The antibody Fv studied here covers a surface of a phage protein from Eubacteriales where helices meet loops, and where charged side chains lie among small hydrophobic patches. Every structure and binding outcome described below is a prediction, with no experimental affinity data behind it.

Target sequence: MIETVILEYLNQNLDVPVYMERPEKDIGEFVVLEKLGAGRTDHITKATFALQSFGNTLFRAAEINEEVKAAMDDLILLTEISRSQLNSDYNYTDTEKKRYRYQAVYDVTHY

Starting design: VH: QVQLQQSGPELEKPGASVKISCKASGYIFTRFYINWVKQSHGKSLEWIGLIKPKSGSTSYNQKFRGKATLTVDKSSSTAYMDLLSLTSEDSAVYFCARQSKLDNSFTYWGSGTPVTVSS VL: DIELTQSPAIMSASPGEKVTMTCSASSSVNSVHWYQQKSGTSPKRWIYDTSLLASGVPGRFSGSGSGNSYSLTISSVEAEDDATYYCQQFSQSPATFGSGTKVEIK

In silico complex, binder last:
């Protein structure tokens, strides 16, 4: 699964842990990688991912988001990936759980 | 798995020089600063300096200027430290470490290179 | 240079005891980091940015502090916690480390 490849890459190239679901202890700094959808055309898969950067302050969440974007921009260094493009990013603070969060949405093309 | 594999133990005479290597694997070498740390015989750790692998630029602890020289070879993902004009006070274990971009902590440490300078 | 003073230098504890060690900075810093080193091995990042646990660190560890006074606490020590713990600052150059607190589990 391409999400597992991306997960391993991010864990190796970021300074905070990356999970595929929100951890039970929802404290500290981490990133959640979520596959939003995928489609296939001509044996090439396009997938959309949300990268949710959690921080103890809004500024810290924004800093983590910048590092996430830098790592995702370099995803094309992996042989499985032909394209990685930022769709959008924004402040996505979880007001219900009172957690500072930024979200970056990436469009990824892979074989 | 991120690894920093250091060169093996060194035994040298006073006045000699030694070059220690730190080969990085499991991540993009140019994304993170490499720091060097001295540990003398189970004592506290001393920061020597850092190198930015992308540019080759360095920052040194003033105590080690003239003693240590930091370099990189980007093609082999390897950082190097040269220790010059060795004395018995340079006998220690030397570590390389990958620096966090977010908080400056050292997220991964190398295996360590013992250097012994005989009198 | 910012000097970090750790206390105590050595401590003994029995399994299940709560232990606390301190790291005092000669001037105010933004945060400290903690490393665990077992005899004959490399240091490992243990607690960073004062209070954040590194990956794989048991929840019995915690860090706290601000300004020039910081601490690491183990709520209920286990045999595997036998190690030396070093604090570090890199709020300003040069990076500096404390002299360590050796925890011996009996």
């Amino acid at each position: 699964m391409i999400e597992t490849v991306i997960l391993e890459y991010l864990n190796q190239n970021l300074d905070v842990p990356v999970y595929m679901e929100r951890p039970e202890k929802d404290i500290g700094e981490f990133v959640v990688l979520e596959k939003l959808g995928a489609g296939r055309t001509d044996h090439i898969t396009k997938a959309t991912f949300a990268l949710q950067s959690f921080g103890n302050t809004l500024f810290r969440a924004a800093e983590i988001n910048e590092e996430v974007k830098a790592a995702m921009d370099d995803l094309i260094l992996l042989t499985e990936i032909s394209r990685s493009q930022l769709n959008s990013d924004y402040n996505y603070t979880d007001t219900e759980k009172k957690r500072y969060r930024y979200q970056a949405v990436y469009d990824v093309t892979h074989y | 798995q991120v690894q920093l594999q250091q060169s093996g133990p060194e035994l040298e005479k006073p006045g000699a020089s030694v070059k220690i290597s730190c080969k990085a694997s499991g991540y993009i070498f140019t994304r993170f600063y490499i720091n060097w740390v001295k540990q003398s015989h189970g004592k506290s750790l001393e920061w020597i300096g850092l190198i930015k692998p992308k540019s080759g630029s360095t920052s040194y602890n003033q105590k080690f200027r003239g003693k240590a020289t930091l370099t990189v070879d980007k093609s082999s993902s390897t950082a190097y430290m040269d220790l010059l004009s060795l004395t018995s006070e340079d006998s220690a274990v030397y570590f390389c470490a990958r620096q966090s971009k977010l908080d400056n902590s050292f997220t991964y440490w190398g295996s360590g290179t013992p250097v012994t300078v005989s009198s | 240079d910012i000097e970090l003073t750790q206390s105590p230098a050595i401590m003994s504890a029995s399994p299940g005891e709560k232990v606390t060690m301190t790291c005092s900075a000669s001037s105010s810093v933004n945060s400290v980091h903690w490393y665990q080193q077992k005899s004959g091995t490399s240091p490992k990042r243990w607690i960073y940015d004062t209070s954040l646990l590194a990956s794989g660190v048991p929840g019995r560890f915690s860090g706290s502090g601000s300004g020039n006074s910081y601490s690491l606490t183990i709520s209920s020590v286990e045999a595997e916690d036998d190690a030396t713990y070093y604090c570090q600052q890199f709020s300003q150059s040069p990076a500096t480390f404390g002299s360590g607190t050796k925890v011996e589990i009996k």

Residues are numbered sequentially along each chain, not by an antibody numbering scheme. At the outset, heavy-chain CDR-H1 lies against target Y9, N13, A71, D74 and L77. CDR-H3 reaches target D15, in a loop, and the helix running from R60 to E67, while light-chain CDR-L2 meets target E29 and R60. Each new design is made from, and compared with, the working design, meaning the best one so far.

## Design 1: three tyrosines

The first design combines heavy-chain G26Y with light-chain D49Y+L52Y. Heavy-chain G26 grazes target Q12, light-chain D49 forms a salt bridge with target R60, and light-chain L52 rests on target E29.

Predicted affinity is higher, and all three mutations enter the working design. Light-chain Y49 packs against target R60, and Y52 spans target E29, N56 and R60, while heavy-chain Y26 still only grazes its neighbour. Aromatic rings stack well on arginine, which may repay the lost salt bridge, though no single mutation can be credited.

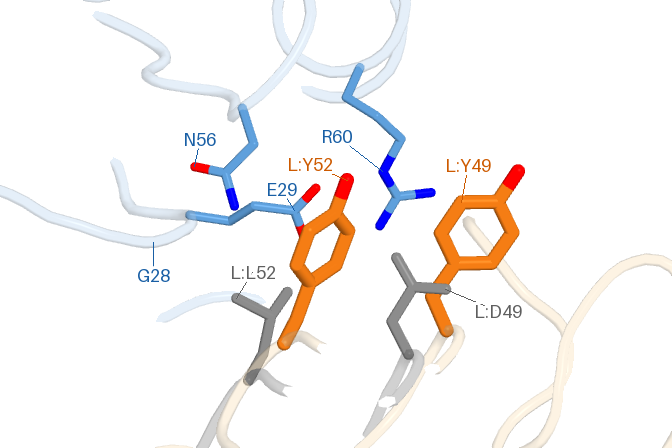
Light-chain D49Y+L52Y near target E29, N56 and R60, with old side chains in gray, new ones in orange and target residues in blue. Dashes in these pictures mark polar contacts in a single prediction; the description keeps to bonds found in a majority of the models.

## Design 2: two arginines

In heavy-chain F32R+S100R, the outgoing F32 lies against target N13, and S100 hydrogen-bonds to target D15.

This design is predicted to bind far more weakly and is discarded. It has no reliable modelled pose. Although arginine could pair with aspartate in principle, two long, charged side chains may be hard to fit and desolvate here.

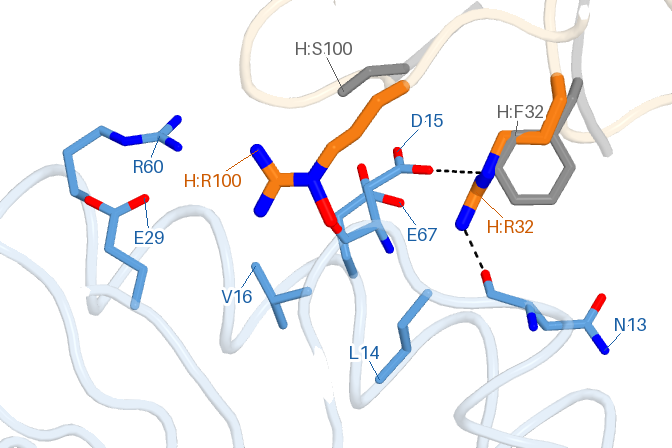
Heavy-chain F32R+S100R near target N13, D15 and V16.

## Design 3: heavy-chain positions 26 and 103

Heavy-chain Y26G+D103N restores the glycine and neutralizes a CDR-H3 charge. Y26 has only a glancing contact with target Q12, whereas D103 forms a salt bridge with target R60.

The pair comes out far behind in the prediction and is dropped. The complex cannot be placed with confidence. Losing the salt bridge is a plausible cause, but the two mutations are not separated.

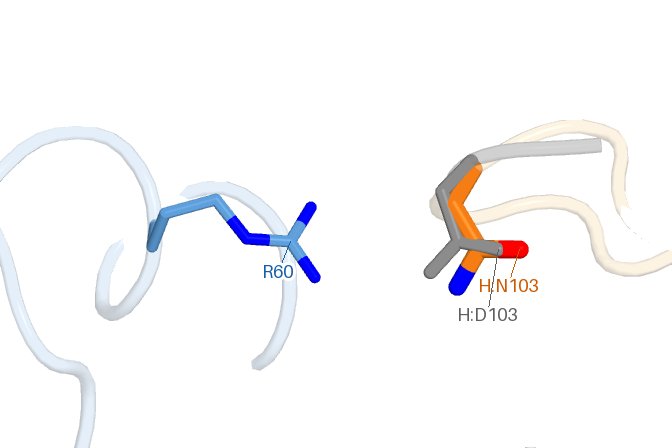
Heavy-chain D103N beside target R60.

## Design 4: CDR-H3 and the light-chain framework

Heavy-chain L102R is paired with light-chain Y48F. The leucine sits against target E63, I64 and E67, with a backbone hydrogen bond to target R60. The tyrosine hydrogen-bonds to target E29.

Predicted affinity is much lower, so neither is kept. With no dependable pose, the cause is uncertain: arginine may fit poorly against target I64 and near R60, and phenylalanine cannot make the tyrosine's hydrogen bond.

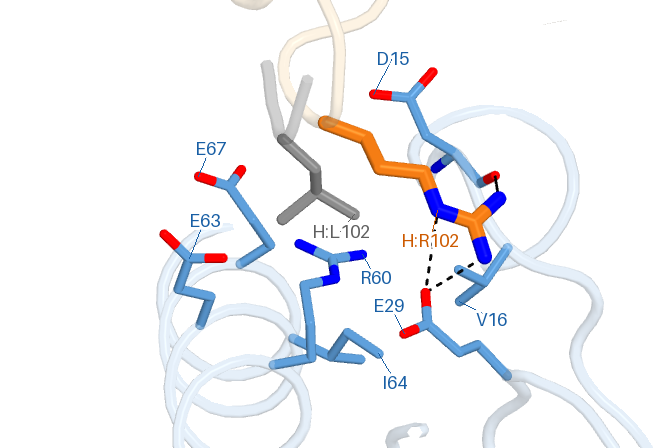
Heavy-chain L102R among target R60, E63, I64 and E67.

## Design 5: heavy-chain positions 31 and 98

Heavy-chain R31S+R98L replaces two arginines. R31 touches target A71 and pairs with D74. R98 pairs with target D15 and hydrogen-bonds to the backbone of target Q12 and L14.

The prediction puts this design far behind, and the arginines stay. No trustworthy pose emerges. Removing two salt bridges at once probably costs too much, though their shares are unknown.

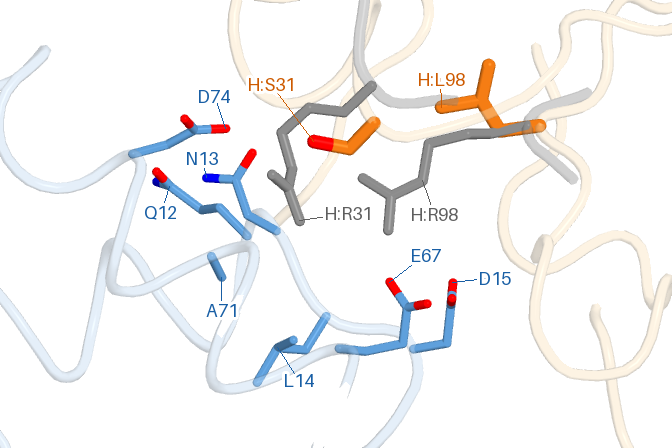
Heavy-chain R31S+R98L laid onto the earlier design's pose, near target Q12, L14, D15, A71 and D74.

## Design 6: CDR-H1 and CDR-L2

Heavy-chain I28G accompanies light-chain Y49D. The isoleucine packs against target Y9 and L77 and makes a backbone hydrogen bond to target N13, while the tyrosine leans on target R60.

The result is predicted to bind more weakly and is set aside. Heavy-chain G28 only brushes target N13, and light-chain D49 hardly reaches target R60, without recovering its original salt bridge. Lost packing at either site could account for the drop.

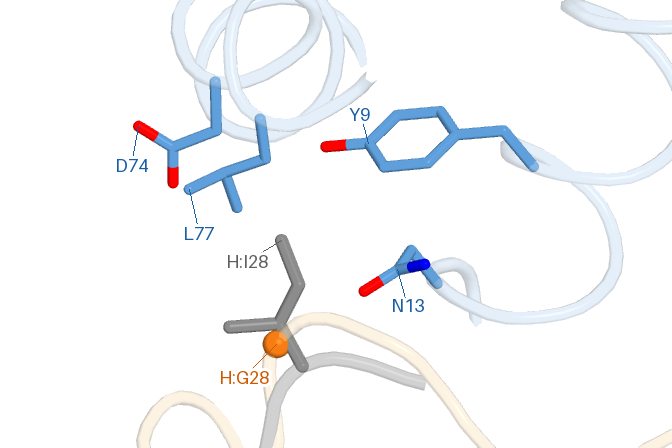
Heavy-chain I28G near target Y9, N13 and L77.

## Design 7: an aspartate and a tryptophan

This design joins heavy-chain Y33D to light-chain S55W. The tyrosine has no steady contact with the target, and the serine just reaches target P17.

It comes out ahead in the prediction and becomes the working design. Light-chain W55 now packs against target P17, while heavy-chain D33 stays out of steady contact. A broad indole ring suits proline, making tryptophan the likelier contributor, although an indirect effect of the aspartate remains possible.

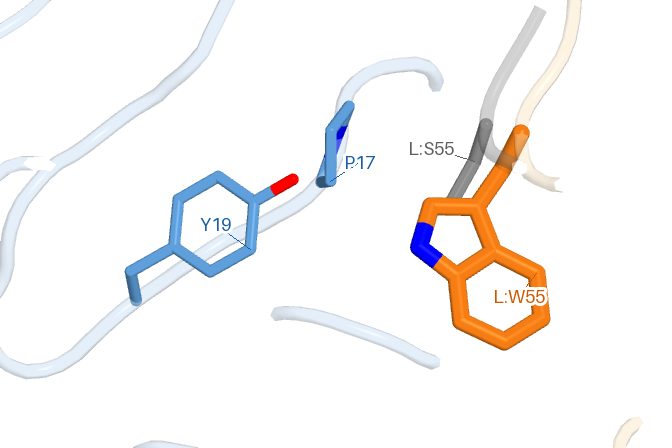
Light-chain S55W beside target P17 and Y19.

## Design 8: tyrosine in CDR-H3

Heavy-chain S100Y is made alone. The serine touches target D15 and hydrogen-bonds to it.

The design is predicted to bind more tightly, and the mutation is carried forward. Heavy-chain Y100 packs against target D15 without the hydrogen bond, and heavy-chain T107 now touches D15 too. Heavy-chain K101 and L102 each lose a backbone hydrogen bond to the target, so filling space here seems to be worth more than those bonds.

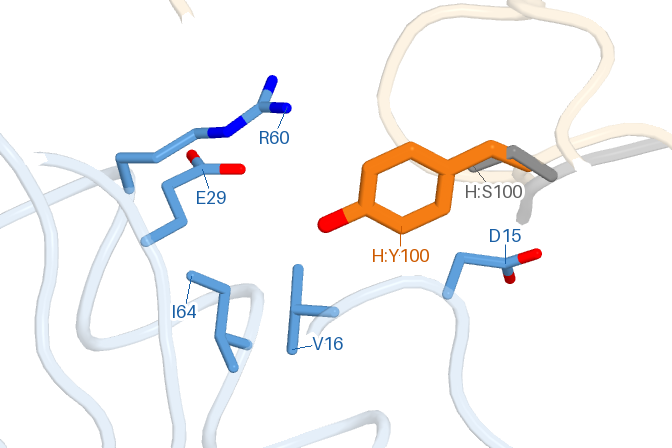
Heavy-chain S100Y near target D15, V16 and I64.

## Design 9: two phenylalanines

Heavy-chain Y100F and light-chain Y49F each remove a hydroxyl, from rings lying against target D15 and R60 respectively.

Predicted affinity rises, and both join the working design. Heavy-chain F100 contacts target V16 as well as D15, while light-chain F49 stays on target R60. A wholly nonpolar ring may settle better beside the valine, but this design alone cannot assign the gain.

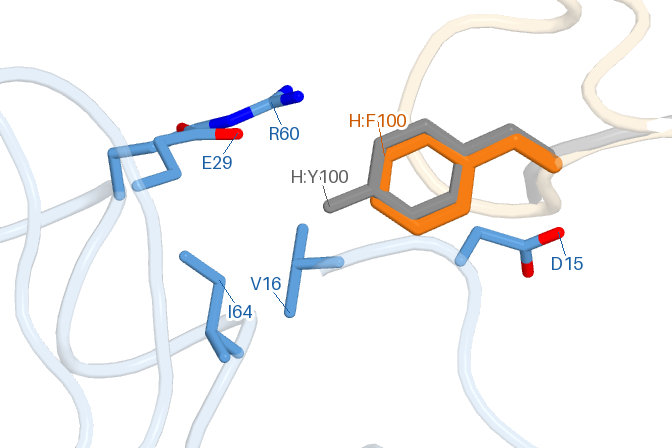
Heavy-chain Y100F near target D15, V16 and I64.

## Design 10: light-chain position 48

Light-chain Y48F is now made by itself. This framework tyrosine packs against target E29 and hydrogen-bonds to it.

Binding is predicted to be far weaker, so the tyrosine remains. Light-chain F48 only skims target D15, V16, P17 and E29, and light-chain F49 and Y52 both lose their packing on target R60. The hydroxyl appears to anchor this part of the light chain. Its loss might also have been enough to set back design 4.

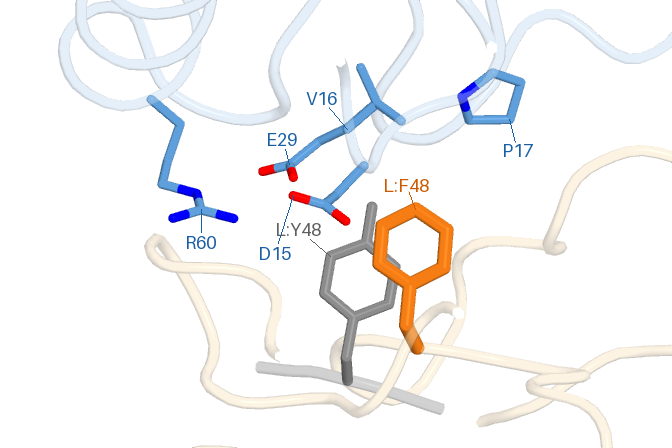
Light-chain Y48F near target D15, V16, P17 and E29.

## Design 11: two serines

Heavy-chain F100S+T107S shrinks two CDR-H3 residues. F100 covers target D15 and V16, and T107 both touches and hydrogen-bonds to target D15.

This design falls far behind in the prediction and is not kept. Heavy-chain S100 loses target V16, and S107 retains the hydrogen bond but not the packing. Backbone hydrogen bonds from heavy-chain K101 and L102 return, yet apparently cannot replace the lost nonpolar contact.

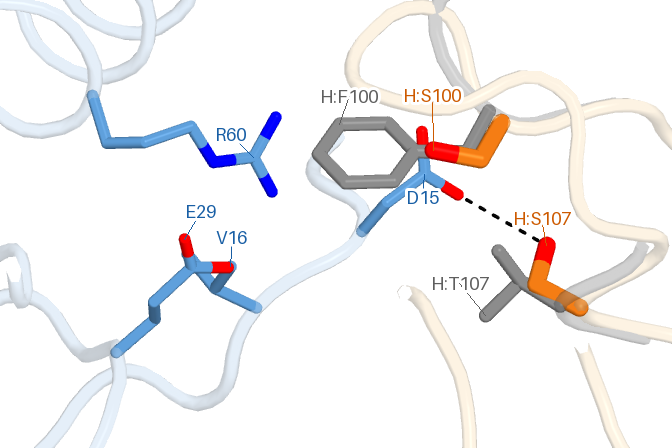
Heavy-chain F100S+T107S near target D15 and V16.

## Design 12: tryptophan in CDR-H1

Heavy-chain R31W replaces an arginine that pairs with target D74, touches A71 and hydrogen-bonds to the backbone of A70.

Predicted affinity drops sharply, and the working design is unchanged. Heavy-chain W31 packs against target N13, A71 and D74 but makes neither polar interaction, and heavy-chain I28 slips off target Y9. This site seems to need charge and hydrogen bonding more than bulk.

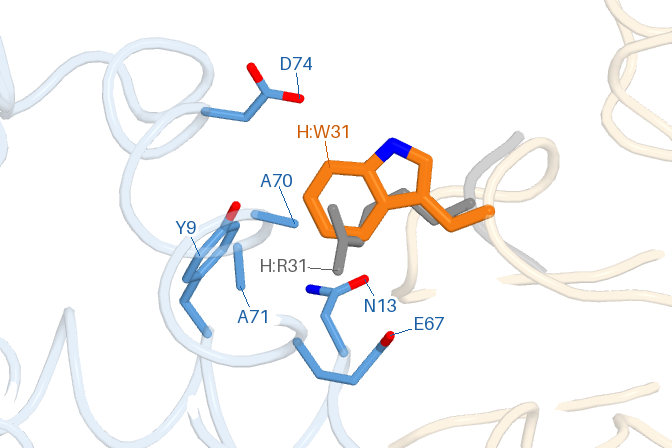
Heavy-chain R31W near target N13, A70, A71 and D74.

## Design 13: CDR-H3 and CDR-L2

Heavy-chain T107S is combined with light-chain A54Y. The threonine packs against and hydrogen-bonds to target D15, while the alanine has no lasting target contact.

The combination is predicted to bind more weakly and is left behind. Heavy-chain S107 keeps both interactions, and light-chain Y54 merely grazes target D15. Elsewhere, heavy-chain R98 loses its bond to the backbone of target L14, and light-chain Y52 leaves target R60. The mutated residues' own contacts do not explain the decline.

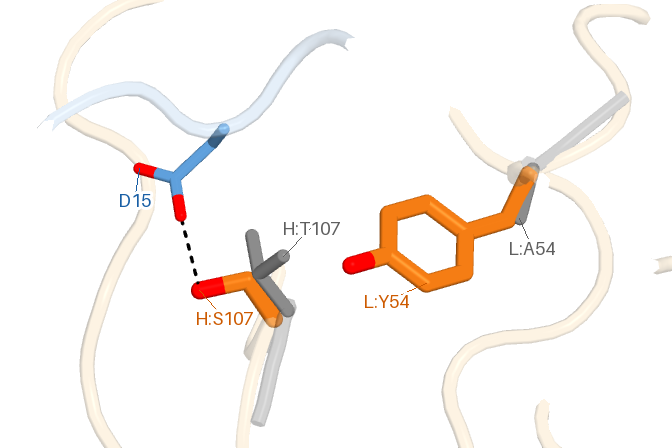
Heavy-chain T107S and light-chain A54Y beside target D15.

## Design 14: CDR-H2 and CDR-H3

In heavy-chain K54E+F100S, K54 has no steady target contact, while F100 lies on target D15 and V16.

Much weaker binding is predicted, and both mutations are dropped. Heavy-chain E54 makes no steady contact either. S100 hydrogen-bonds to target D15 but gives up V16, and the hydrogen bonds of heavy-chain T107 and light-chain Y48 disappear. Losing the ring is the likelier cause, though added negative charge near an acidic target may contribute.

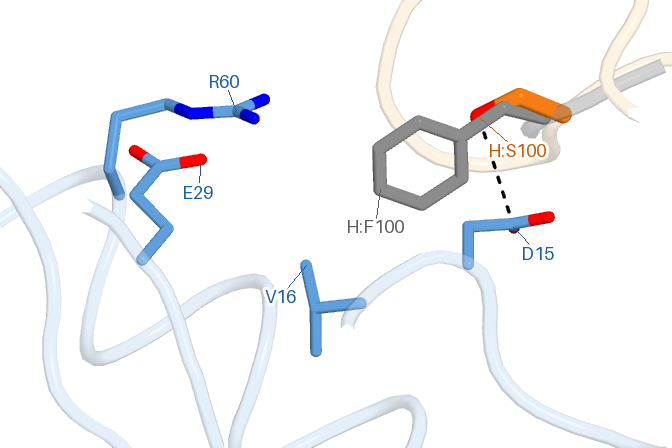
Heavy-chain F100S near target D15 and V16.

## Design 15: heavy-chain positions 103 and 107

Heavy-chain D103N+T107S alters the aspartate that packs and pairs with target R60, and the threonine that packs and hydrogen-bonds with target D15.

Predicted affinity is far lower, so the working design stands. As in design 3, which shares D103N, no convincing pose is found. That points toward the salt bridge without isolating it.

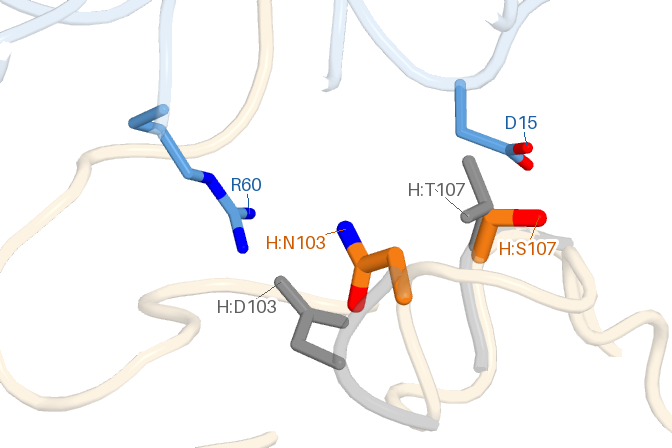
Heavy-chain D103N+T107S laid onto the earlier design's pose, beside target D15 and R60.

## Design 16: light-chain position 49

Light-chain F49Y returns a hydroxyl to the ring lying against target R60.

Predicted affinity is essentially unchanged, and phenylalanine is retained. The tyrosine packs on target R60 too, so the hydroxyl seems to matter little. This suggests that design 9 owed its gain mainly to heavy-chain Y100F.

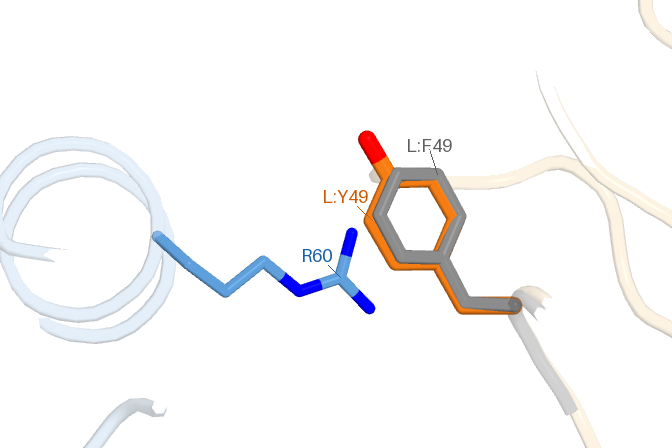
Light-chain F49Y beside target R60.

## Design 17: heavy-chain positions 100 and 103

Heavy-chain F100S+D103N replaces the ring on target D15 and V16 and the aspartate paired with target R60.

The design comes out behind in the prediction and is not adopted. Heavy-chain S100 hydrogen-bonds to target D15 but loses V16, and N103 has no steady target contact. Both losses plausibly hurt. The drop is nevertheless milder than in other designs carrying either mutation, which the contacts do not explain and which cautions against treating effects as additive.

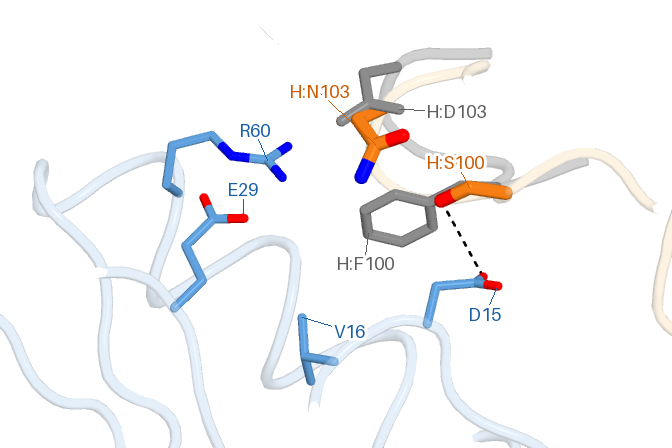
Heavy-chain F100S+D103N near target D15, V16 and R60.

## The resulting design

Design 9 is the best overall, predicted to bind far more tightly than the starting design and with a confidently modelled interface. It carries heavy-chain G26Y+Y33D+S100F and light-chain D49F+L52Y+S55W. In its model, light-chain W55 also packs against and hydrogen-bonds to target Y19.

Final design: VH: QVQLQQSGPELEKPGASVKISCKASYYIFTRFDINWVKQSHGKSLEWIGLIKPKSGSTSYNQKFRGKATLTVDKSSSTAYMDLLSLTSEDSAVYFCARQFKLDNSFTYWGSGTPVTVSS VL: DIELTQSPAIMSASPGEKVTMTCSASSSVNSVHWYQQKSGTSPKRWIYFTSYLAWGVPGRFSGSGSGNSYSLTISSVEAEDDATYYCQQFSQSPATFGSGTKVEIK

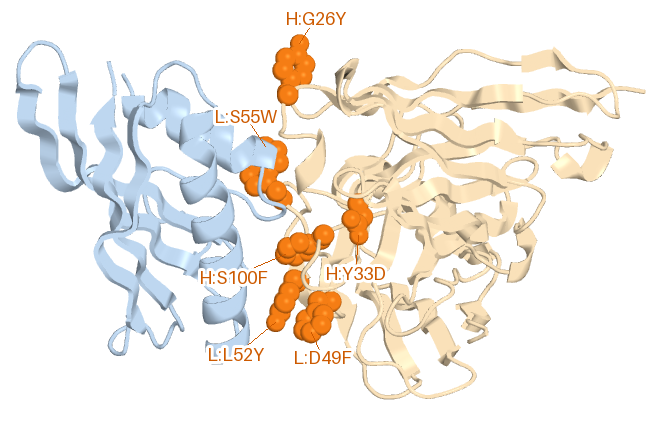
The whole final complex, with the target in pale blue, the binder in pale orange and side chains that differ from the start as orange spheres.

## What this target wants from a binder

The predictions favor polar anchors surrounded by aromatic packing. The clearest anchors, each tested alone, are the arginine at heavy-chain 31, facing target D74, and the tyrosine at light-chain 48, bonded to target E29. Heavy-chain R98 and T107 at target D15, and D103 at target R60, also look worth keeping, although they were changed only in combinations. The same holds for the hydrophobic packing of heavy-chain I28, F32 and L102.

For added predicted affinity, the best evidence is at heavy-chain 100, over target D15 and V16, where tyrosine beats serine and phenylalanine appears better still. The favored designs also have either of those rings at light-chain 49 against target R60, tyrosine at light-chain 52 across target E29, N56 and R60, and tryptophan at light-chain 55 on target P17 and Y19. Heavy-chain Y26 and D33 have no demonstrated benefit of their own.

The predictions argue against trading a polar anchor for a nonpolar side chain, shrinking residues that pack against the target, or putting arginine at packing positions simply because acidic target residues lie nearby.